# A minibinder against a Cytophagales 3-hydroxyacyl-ACP dehydratase

A phenylalanine on an exposed β-strand marked the binding site on this 3-hydroxyacyl-ACP dehydratase from Cytophagales, offering both an aromatic ring to pack against and a backbone to pair with. A 69-residue minibinder was varied against this site. All structures and changes in binding came from computation, and none was measured.

Target sequence: MLQHNFYRIVTKDLTPTSARAVITLDASHRIFDGHFPGQPVVPGVCMMQIVREFVEQGVGAPLQITTADNMKFLSILNPTEHGEVVVTVSYTLTDGLYIVDGSLSAGAVIFFKFKGTLSPAA

Starting binder: RSLREYFEENIDEFIELFRDLFGLKDGDYRDVIVNFTTINGRSFRRRARDLIKDPDVFFEIFFGFSPNQ

Structure prediction before any mutation:
Amino acid sequence: MLQHNFYRIVTKDLTPTSARAVITLDASHRIFDGHFPGQPVVPGVCMMQIVREFVEQGVGAPLQITTADNMKFLSILNPTEHGEVVVTVSYTLTDGLYIVDGSLSAGAVIFFKFKGTLSPAA
Amino acid sequence: RSLREYFEENIDEFIELFRDLFGLKDGDYRDVIVNFTTINGRSFRRRARDLIKDPDVFFEIFFGFSPNQ
């Protein structure tokens, strides 16, 4: 779980089918310890984990990825260059699976987009 | 040290995070198909359990790019 360790929530707005949040990243987190000086990089897998965590908050249950139909890594997220990141997710229950779209962005820059399905974690 | 060296030094932690994301611990036989496109423009379609078997591909999906490797 990356919340409270890797990122903190500034604002969060949930509906039954969507969530939008503004978060800050901990640029001093040890996951960045091996990175080039001045060039820390948020791993793409961490951005997907953030999406999953916000879907879990909106659904109210732990989830796992069932399909990753499209994971698009669009721009490098350097936590020292962006004070705040916007997380947007949608989730719709269909036939026992949550159909999910998610993204991370800052201003006009999009870092990551996800389309896939999630299901209750066993 | 380089990002690649850092990744290699901590590979077990990164594998575990990846497995947790896809729920592979108890369902290691699950055939979760991952379609992804990296910043470098490369696209991959792999079973999640196979991604950790190729260090170059695993690095690229994990970070979302390949730094000229």

That phenylalanine was the target's F73. In the starting model, binder residues 35 to 39 paired with the target backbone at A68, M71 and F73. The binder's first helix stretched from the target's R30–H35 segment to a patch formed by V45, M48, Q49 and I65, while its third helix ended against the target's P43, G44 and V45. Each variant was made from the running best and compared with it, and its changes were discarded unless stated otherwise.

## The two contacting helices

F63M altered a binder residue that lay against the target's P43 and made a backbone hydrogen bond to G44. The variant was level with the running best by the score. Methionine kept the P43 contact without the hydrogen bond, suggesting that a flexible nonpolar chain could stand in for the ring.

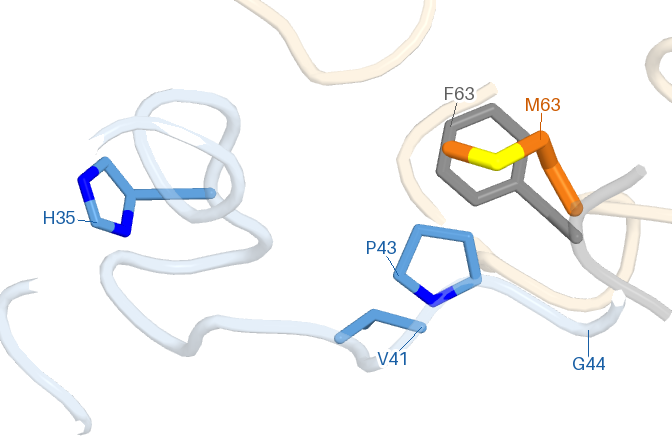
F63M is shown near target H35, V41, P43 and G44, with the old side chain in gray, the new one in orange and target residues in blue. Throughout, dashed lines are the polar contacts of just the one model drawn; a bond that most other predictions lack is treated as absent in the text.

In L21W+R30V, the binder gave up a leucine nestled among the target's V45, M48, Q49 and I65, and an arginine that hydrogen-bonded to the backbone of I65. The pair was expected to hurt. Tryptophan reached the target's M71 and F114 but left V45 and Q49, and valine could not make the hydrogen bond. Either a poorer fit or the missing bond could have been responsible.

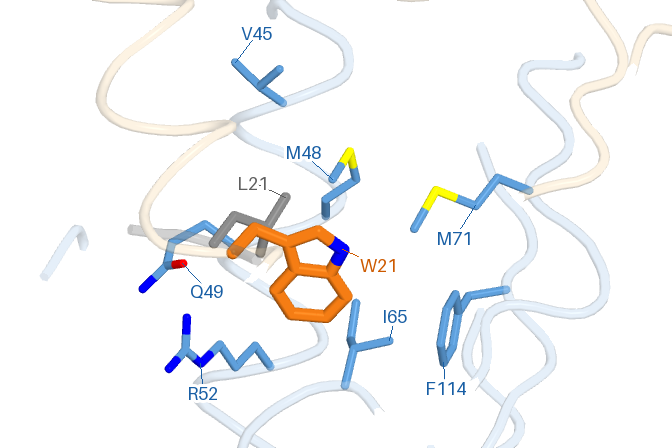
L21W is shown with target V45, M48, Q49, R52, I65, M71 and F114.

F14N+F63R introduced polar side chains where binder phenylalanines had touched the target's I31 and P43, respectively. The score was little changed. The binder shifted, bringing its N14 against the target's V45 and its F7 against H35, while R63 only grazed the surface. The new contacts may have offset those lost.

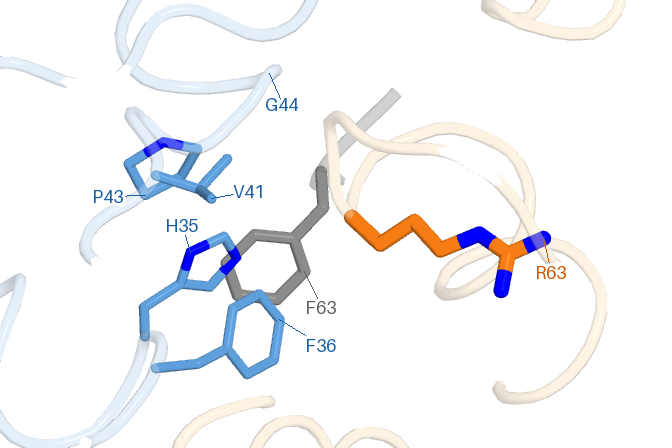
F63R is shown with target H35, F36, V41, P43 and G44.

E13Q+V32A removed the binder's salt bridge to target R30 and shortened a loop valine that skimmed target I65, T66 and T67. This variant was far inferior by the score, and no reliable placement of the binder emerged. The valine may have supported the approach to the binder's strand, but its role could not be separated from that of the lost charge.

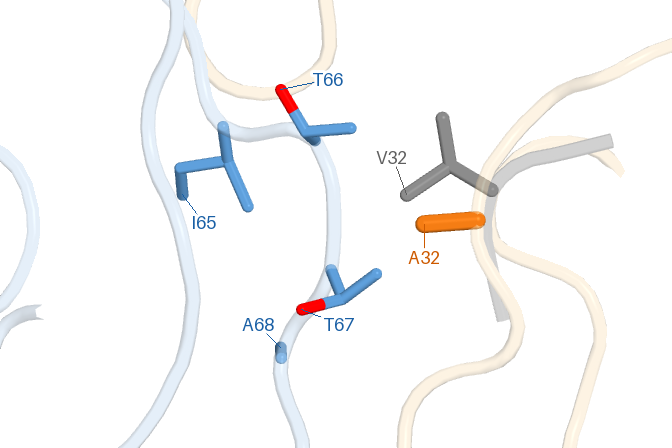
V32A is shown beside target I65, T66, T67 and A68.

L21Y+T37F changed the leucine in the target's V45–M48 patch and a strand threonine whose backbone paired with target M71 and F73. Together they were expected to hurt severely. The model again settled on no trustworthy pose, leaving crowding by either new ring as a conjecture.

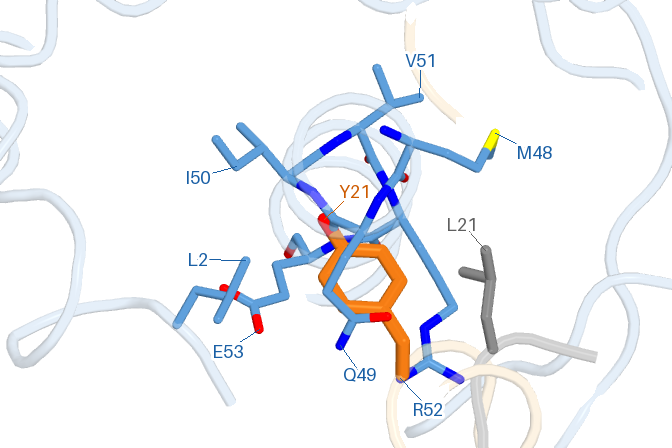
L21Y, laid onto the earlier design's pose, is shown with target L2, M48, Q49, R52 and E53.

L17A trimmed a first-helix leucine that had no consistent contact with the target. It proved inferior by the score. Alanine touched the target's V45, but backbone hydrogen bonds from binder F62 to V45 and from binder F63 to G44 disappeared. The leucine may have helped hold the helices in position.

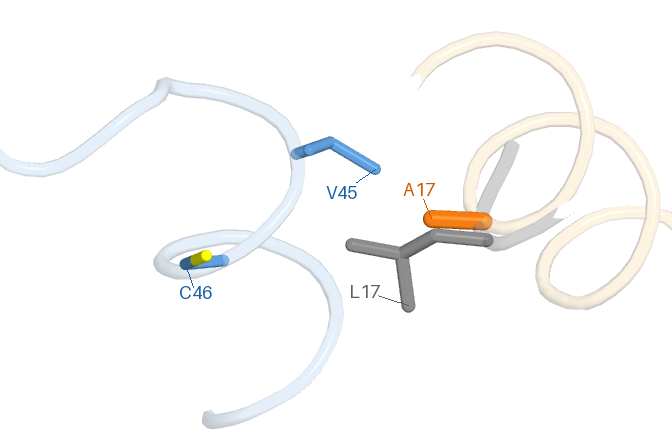
L17A is shown near target V45 and C46.

Y6P+F63N replaced the binder's P43-facing ring and a tyrosine that had hydrogen-bonded to the backbone of target R30 and I31 while resting on G34 and H35. The pair was expected neither to help nor to hurt. Proline met the target's G34 and P37, asparagine hydrogen-bonded to H35, and binder F14 gained packing on H35, P43 and V45, which plausibly compensated.

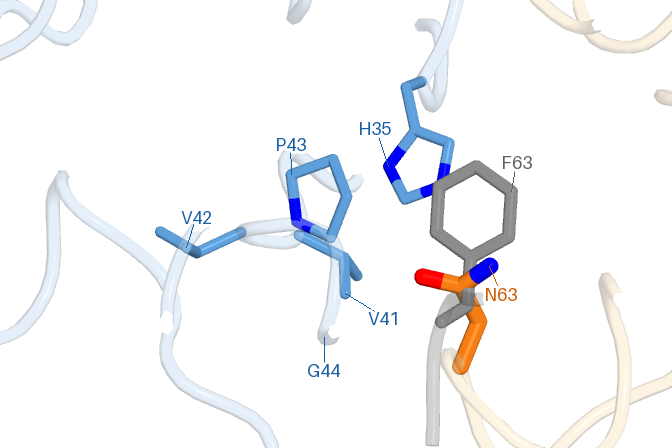
F63N is shown with target H35, V41, V42, P43 and G44.

## The loops and the end of the third helix

E13V+I39A removed the salt bridge to target R30 and shortened an isoleucine that lay across target F73, L74, S75 and I76. The score stayed about the same. Valine made no stable contact, and alanine retained only the backbone bond to F73. The salt bridge thus appeared dispensable in this setting, which cast some suspicion on V32A in the earlier pair.

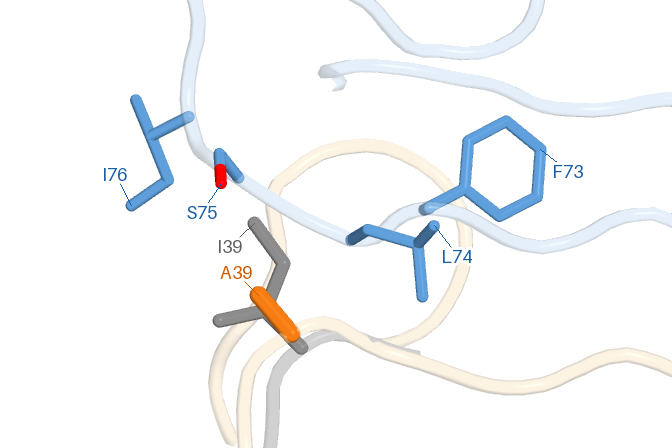
I39A is shown with target F73, L74, S75 and I76.

D20A+F65V changed a binder aspartate, hydrogen-bonded through its backbone to target R52, and a loop phenylalanine that covered target V41 and I76. The result was inferior by the score. Alanine hardly reached R52, and valine kept only I76. Losing either a negative charge near the arginine or some nonpolar cover could explain the decline.

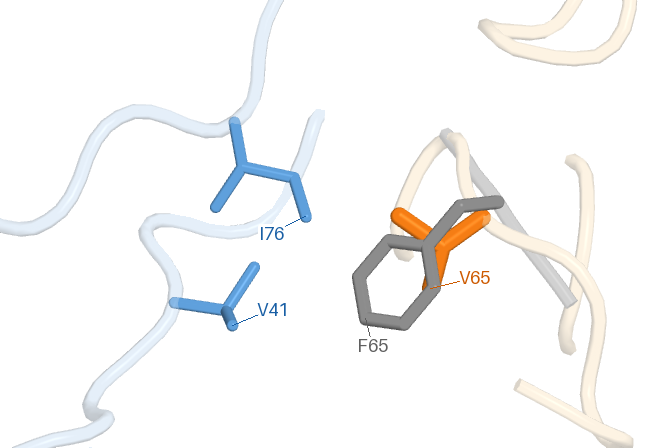
F65V is shown with target V41 and I76.

F63Y added a hydroxyl to the binder ring that rested on target P43, at the position bonded to the G44 backbone. The variant was superior by the score and became the running best. Tyrosine kept the same contacts, so they did not explain the gain, though a polar tip might suit a partly exposed site.

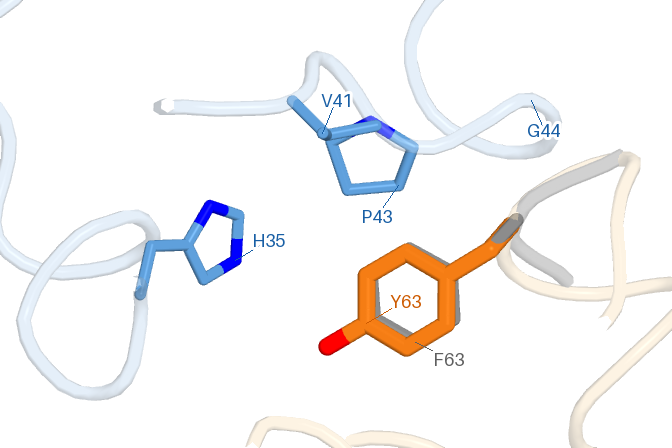
F63Y is shown with target H35, V41, P43 and G44.

G64N placed a side chain on the next binder residue, a glycine only loosely in touch with target G44 and F73. It was expected to hurt. Asparagine merely brushed the target's I76, and hydrogen bonds from binder Y6 to target R30 and from binder I33 to target A68 were lost. Glycine may have allowed a turn at the helix end that asparagine adopted less readily.

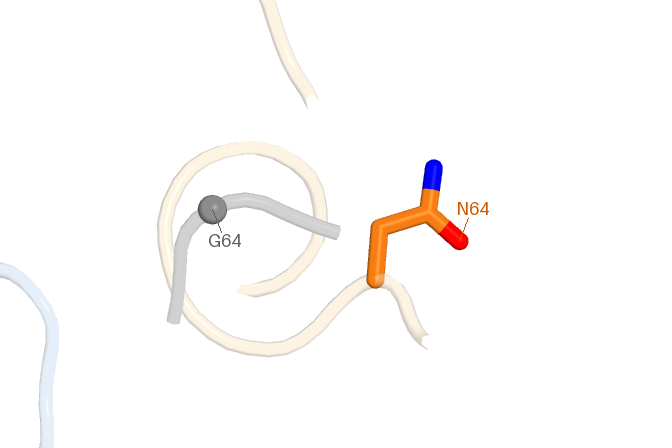
G64N is shown with the old binder laid onto the new pose and no target residue near enough to draw.

## The strand and the flanking contacts

L21H+N35K changed the binder leucine, which now also touched target R52, and a strand asparagine that paired with target A68 and M71 and hydrogen-bonded to the D69 backbone. By the score, the variant was far inferior. Histidine lost V45 and R52, while lysine preserved the pairing but not the D69 bond. A polar ring probably suited this largely nonpolar patch poorly, although lysine may have contributed.

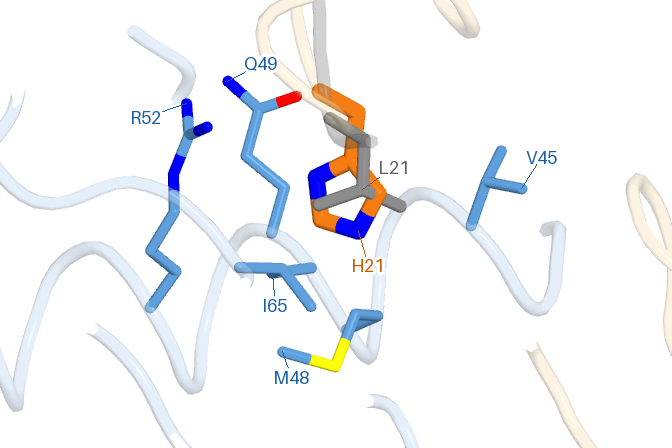
L21H is shown with target V45, M48, Q49, R52 and I65.

Y6F+F62Y took the hydroxyl from the binder tyrosine bonded to the target's R30 backbone and added one to the ring on target P43 and V45. This combination was expected to hurt. Binder F6 lost the hydrogen bond and exchanged target I31 for H35, whereas Y62 kept the phenylalanine's contacts. The cost could have come from the missing bond or from burying a hydroxyl at position 62.

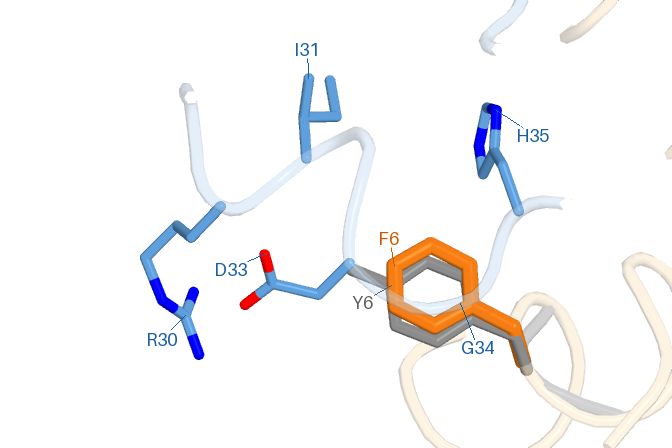
Y6F is shown with target R30, I31, D33, G34 and H35.

Y6F+I33E combined the same hydroxyl removal with a change to a strand residue whose backbone paired with target A68. The score barely moved. Phenylalanine lost the hydrogen bond but stayed on target I31, D33 and G34, and glutamate maintained the pairing, as a backbone interaction would allow. This pointed toward F62Y in the preceding variant, without isolating it.

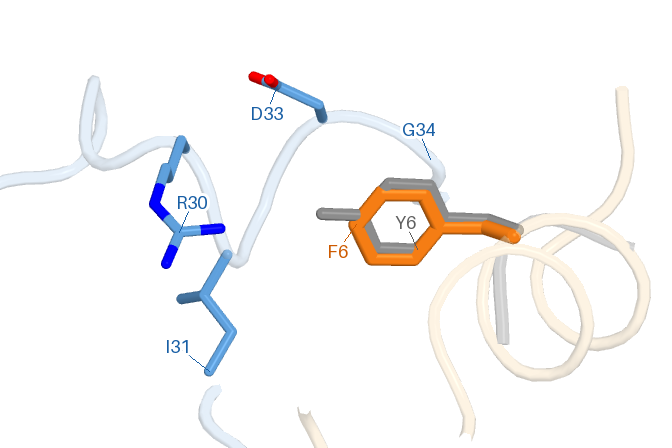
Y6F is shown with target R30, I31, D33 and G34.

S2T+I39V made conservative changes to a binder serine that just reached target G34 and to the isoleucine on target F73 through I76. The pair was expected to help, and both changes entered the running best. Both residues kept their predecessors' contacts, leaving the gain unexplained and attributable to neither alone. Valine was evidently large enough to retain the packing that alanine had lost.

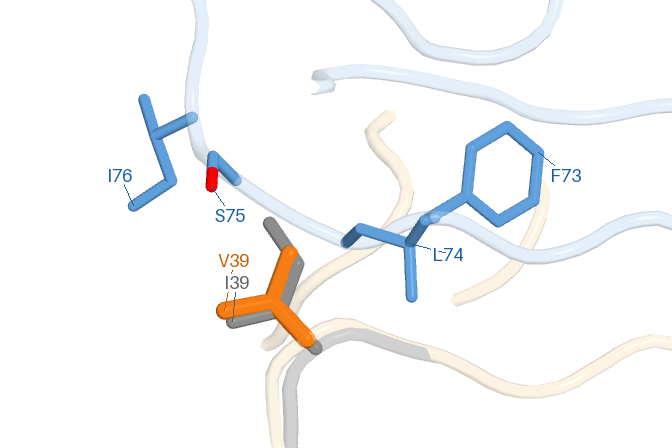
I39V is shown with target F73, L74, S75 and I76.

## The nonpolar patch and the helices around it

F22W+F65I enlarged a binder ring that touched target I65 and replaced the one spanning target V41 and I76. The variant scored as far inferior. Tryptophan extended to the target's V45, M48 and M71, isoleucine lost V41, and the first helix lost contacts with target R30 and I31. The larger ring may have displaced that helix, although V41 was also uncovered in the unfavorable variant containing F65V.

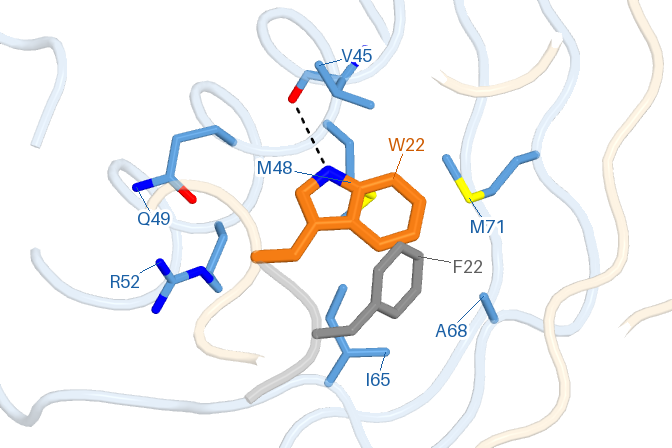
F22W is shown with target V45, M48, Q49, R52, I65, A68 and M71.

L21Y+Y63F put a ring in place of the binder leucine among target V45, M48, Q49 and I65, and restored phenylalanine against P43. It was expected to hurt. Y21 retained V45 and Q49 but lost M48, I65 and the backbone bond to R52, while F63 added target H35. Both changes may have counted, since phenylalanine had already compared poorly with tyrosine at position 63.

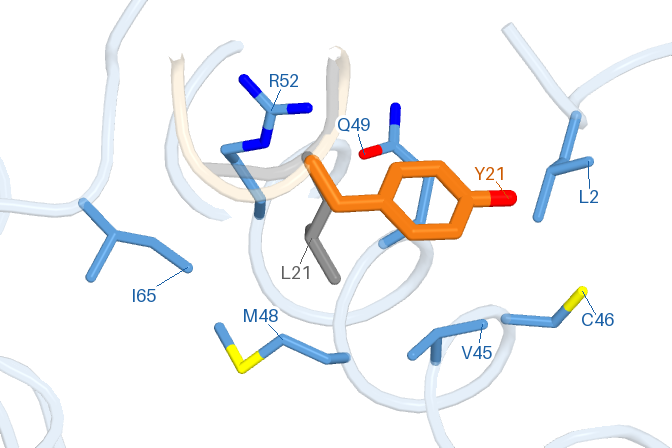
L21Y is shown with target L2, V45, C46, M48, Q49, R52 and I65.

L3R+Y6F changed two binder residues lying against target G34, the tyrosine also touching D33 and bonding to the R30 backbone. The outcome was far inferior by the score. Arginine moved onto target F36, phenylalanine kept only G34, and binder I33 lost its pairing with target A68. Because Y6F had been tolerated alongside I33E, the long, charged arginine was the likelier cause, perhaps only in combination.

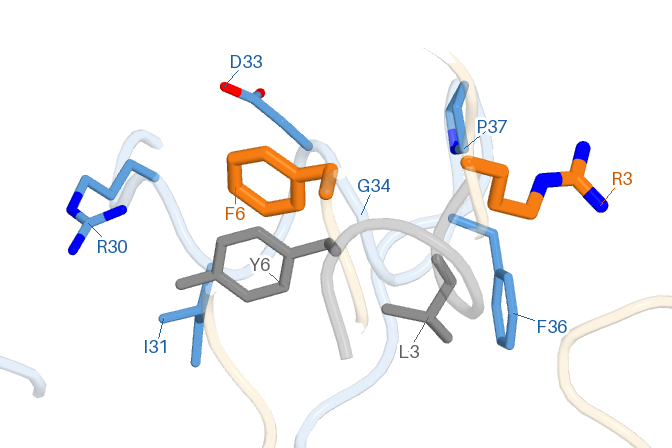
L3R+Y6F is shown with target R30, I31, D33, G34, F36 and P37, the old binder laid onto the new pose.

I61Y enlarged a third-helix residue that lightly touched target G44, V45 and F73. This single change was expected to hurt greatly. Tyrosine packed against the target's V45 and M71, but the backbone bond between binder I33 and target A68 was lost. The ring probably took up room that the binder needed to seat its strand.

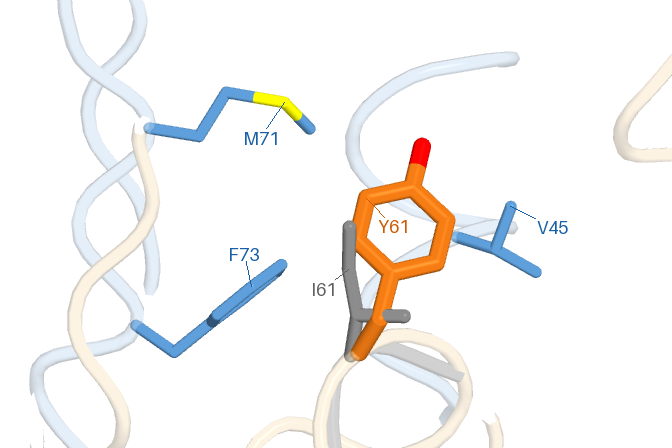
I61Y is shown with target V45, M71 and F73.

## What the target favored

The best design overall carried S2T+I39V+F63Y. It was far superior to the start by the score, and its interface was predicted with confidence.

Final binder: RTLREYFEENIDEFIELFRDLFGLKDGDYRDVIVNFTTVNGRSFRRRARDLIKDPDVFFEIFYGFSPNQ

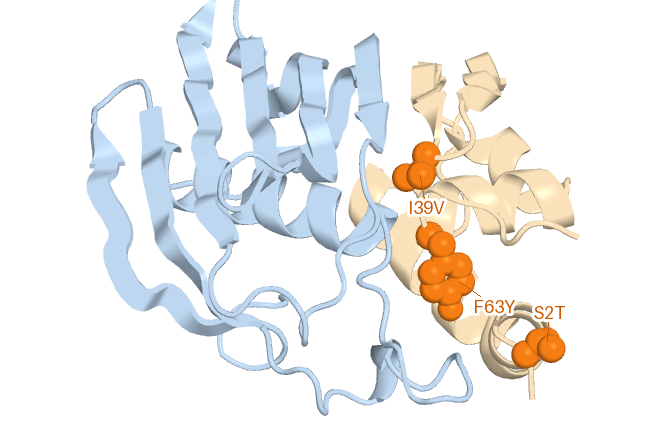
The final complex is shown with the target in pale blue, the binder in pale orange and the side chains that differ from the start as orange spheres.

The predictions favored a binder strand, running from position 33 to 39, paired with the backbone of target A68, M71 and F73. Binder F36 covered M71 and F73, and a small branched residue, valine, suited position 39. Leucine was preferred at binder position 21, among target V45, M48, Q49 and I65, with F22 beside it and L17 in apparent support. Against target P43 through V45, the favored binder sequence was I61, F62, Y63 and G64, followed by a phenylalanine long enough to bridge target V41 and I76.

Binder positions 6, 13, 14, 33 and 63 tolerated substitution in at least some combinations. The predictions argued most directly against shortening L17, replacing G64 or putting tyrosine at position 61. Paired changes also warned against rings at positions 21 and 37, tryptophan at 22, arginine at 3, and smaller residues at 32 and 65. Larger side chains repeatedly reached new target residues in variants with weaker predicted binding, so the models favored a close fit that preserved the backbone pairing over added bulk.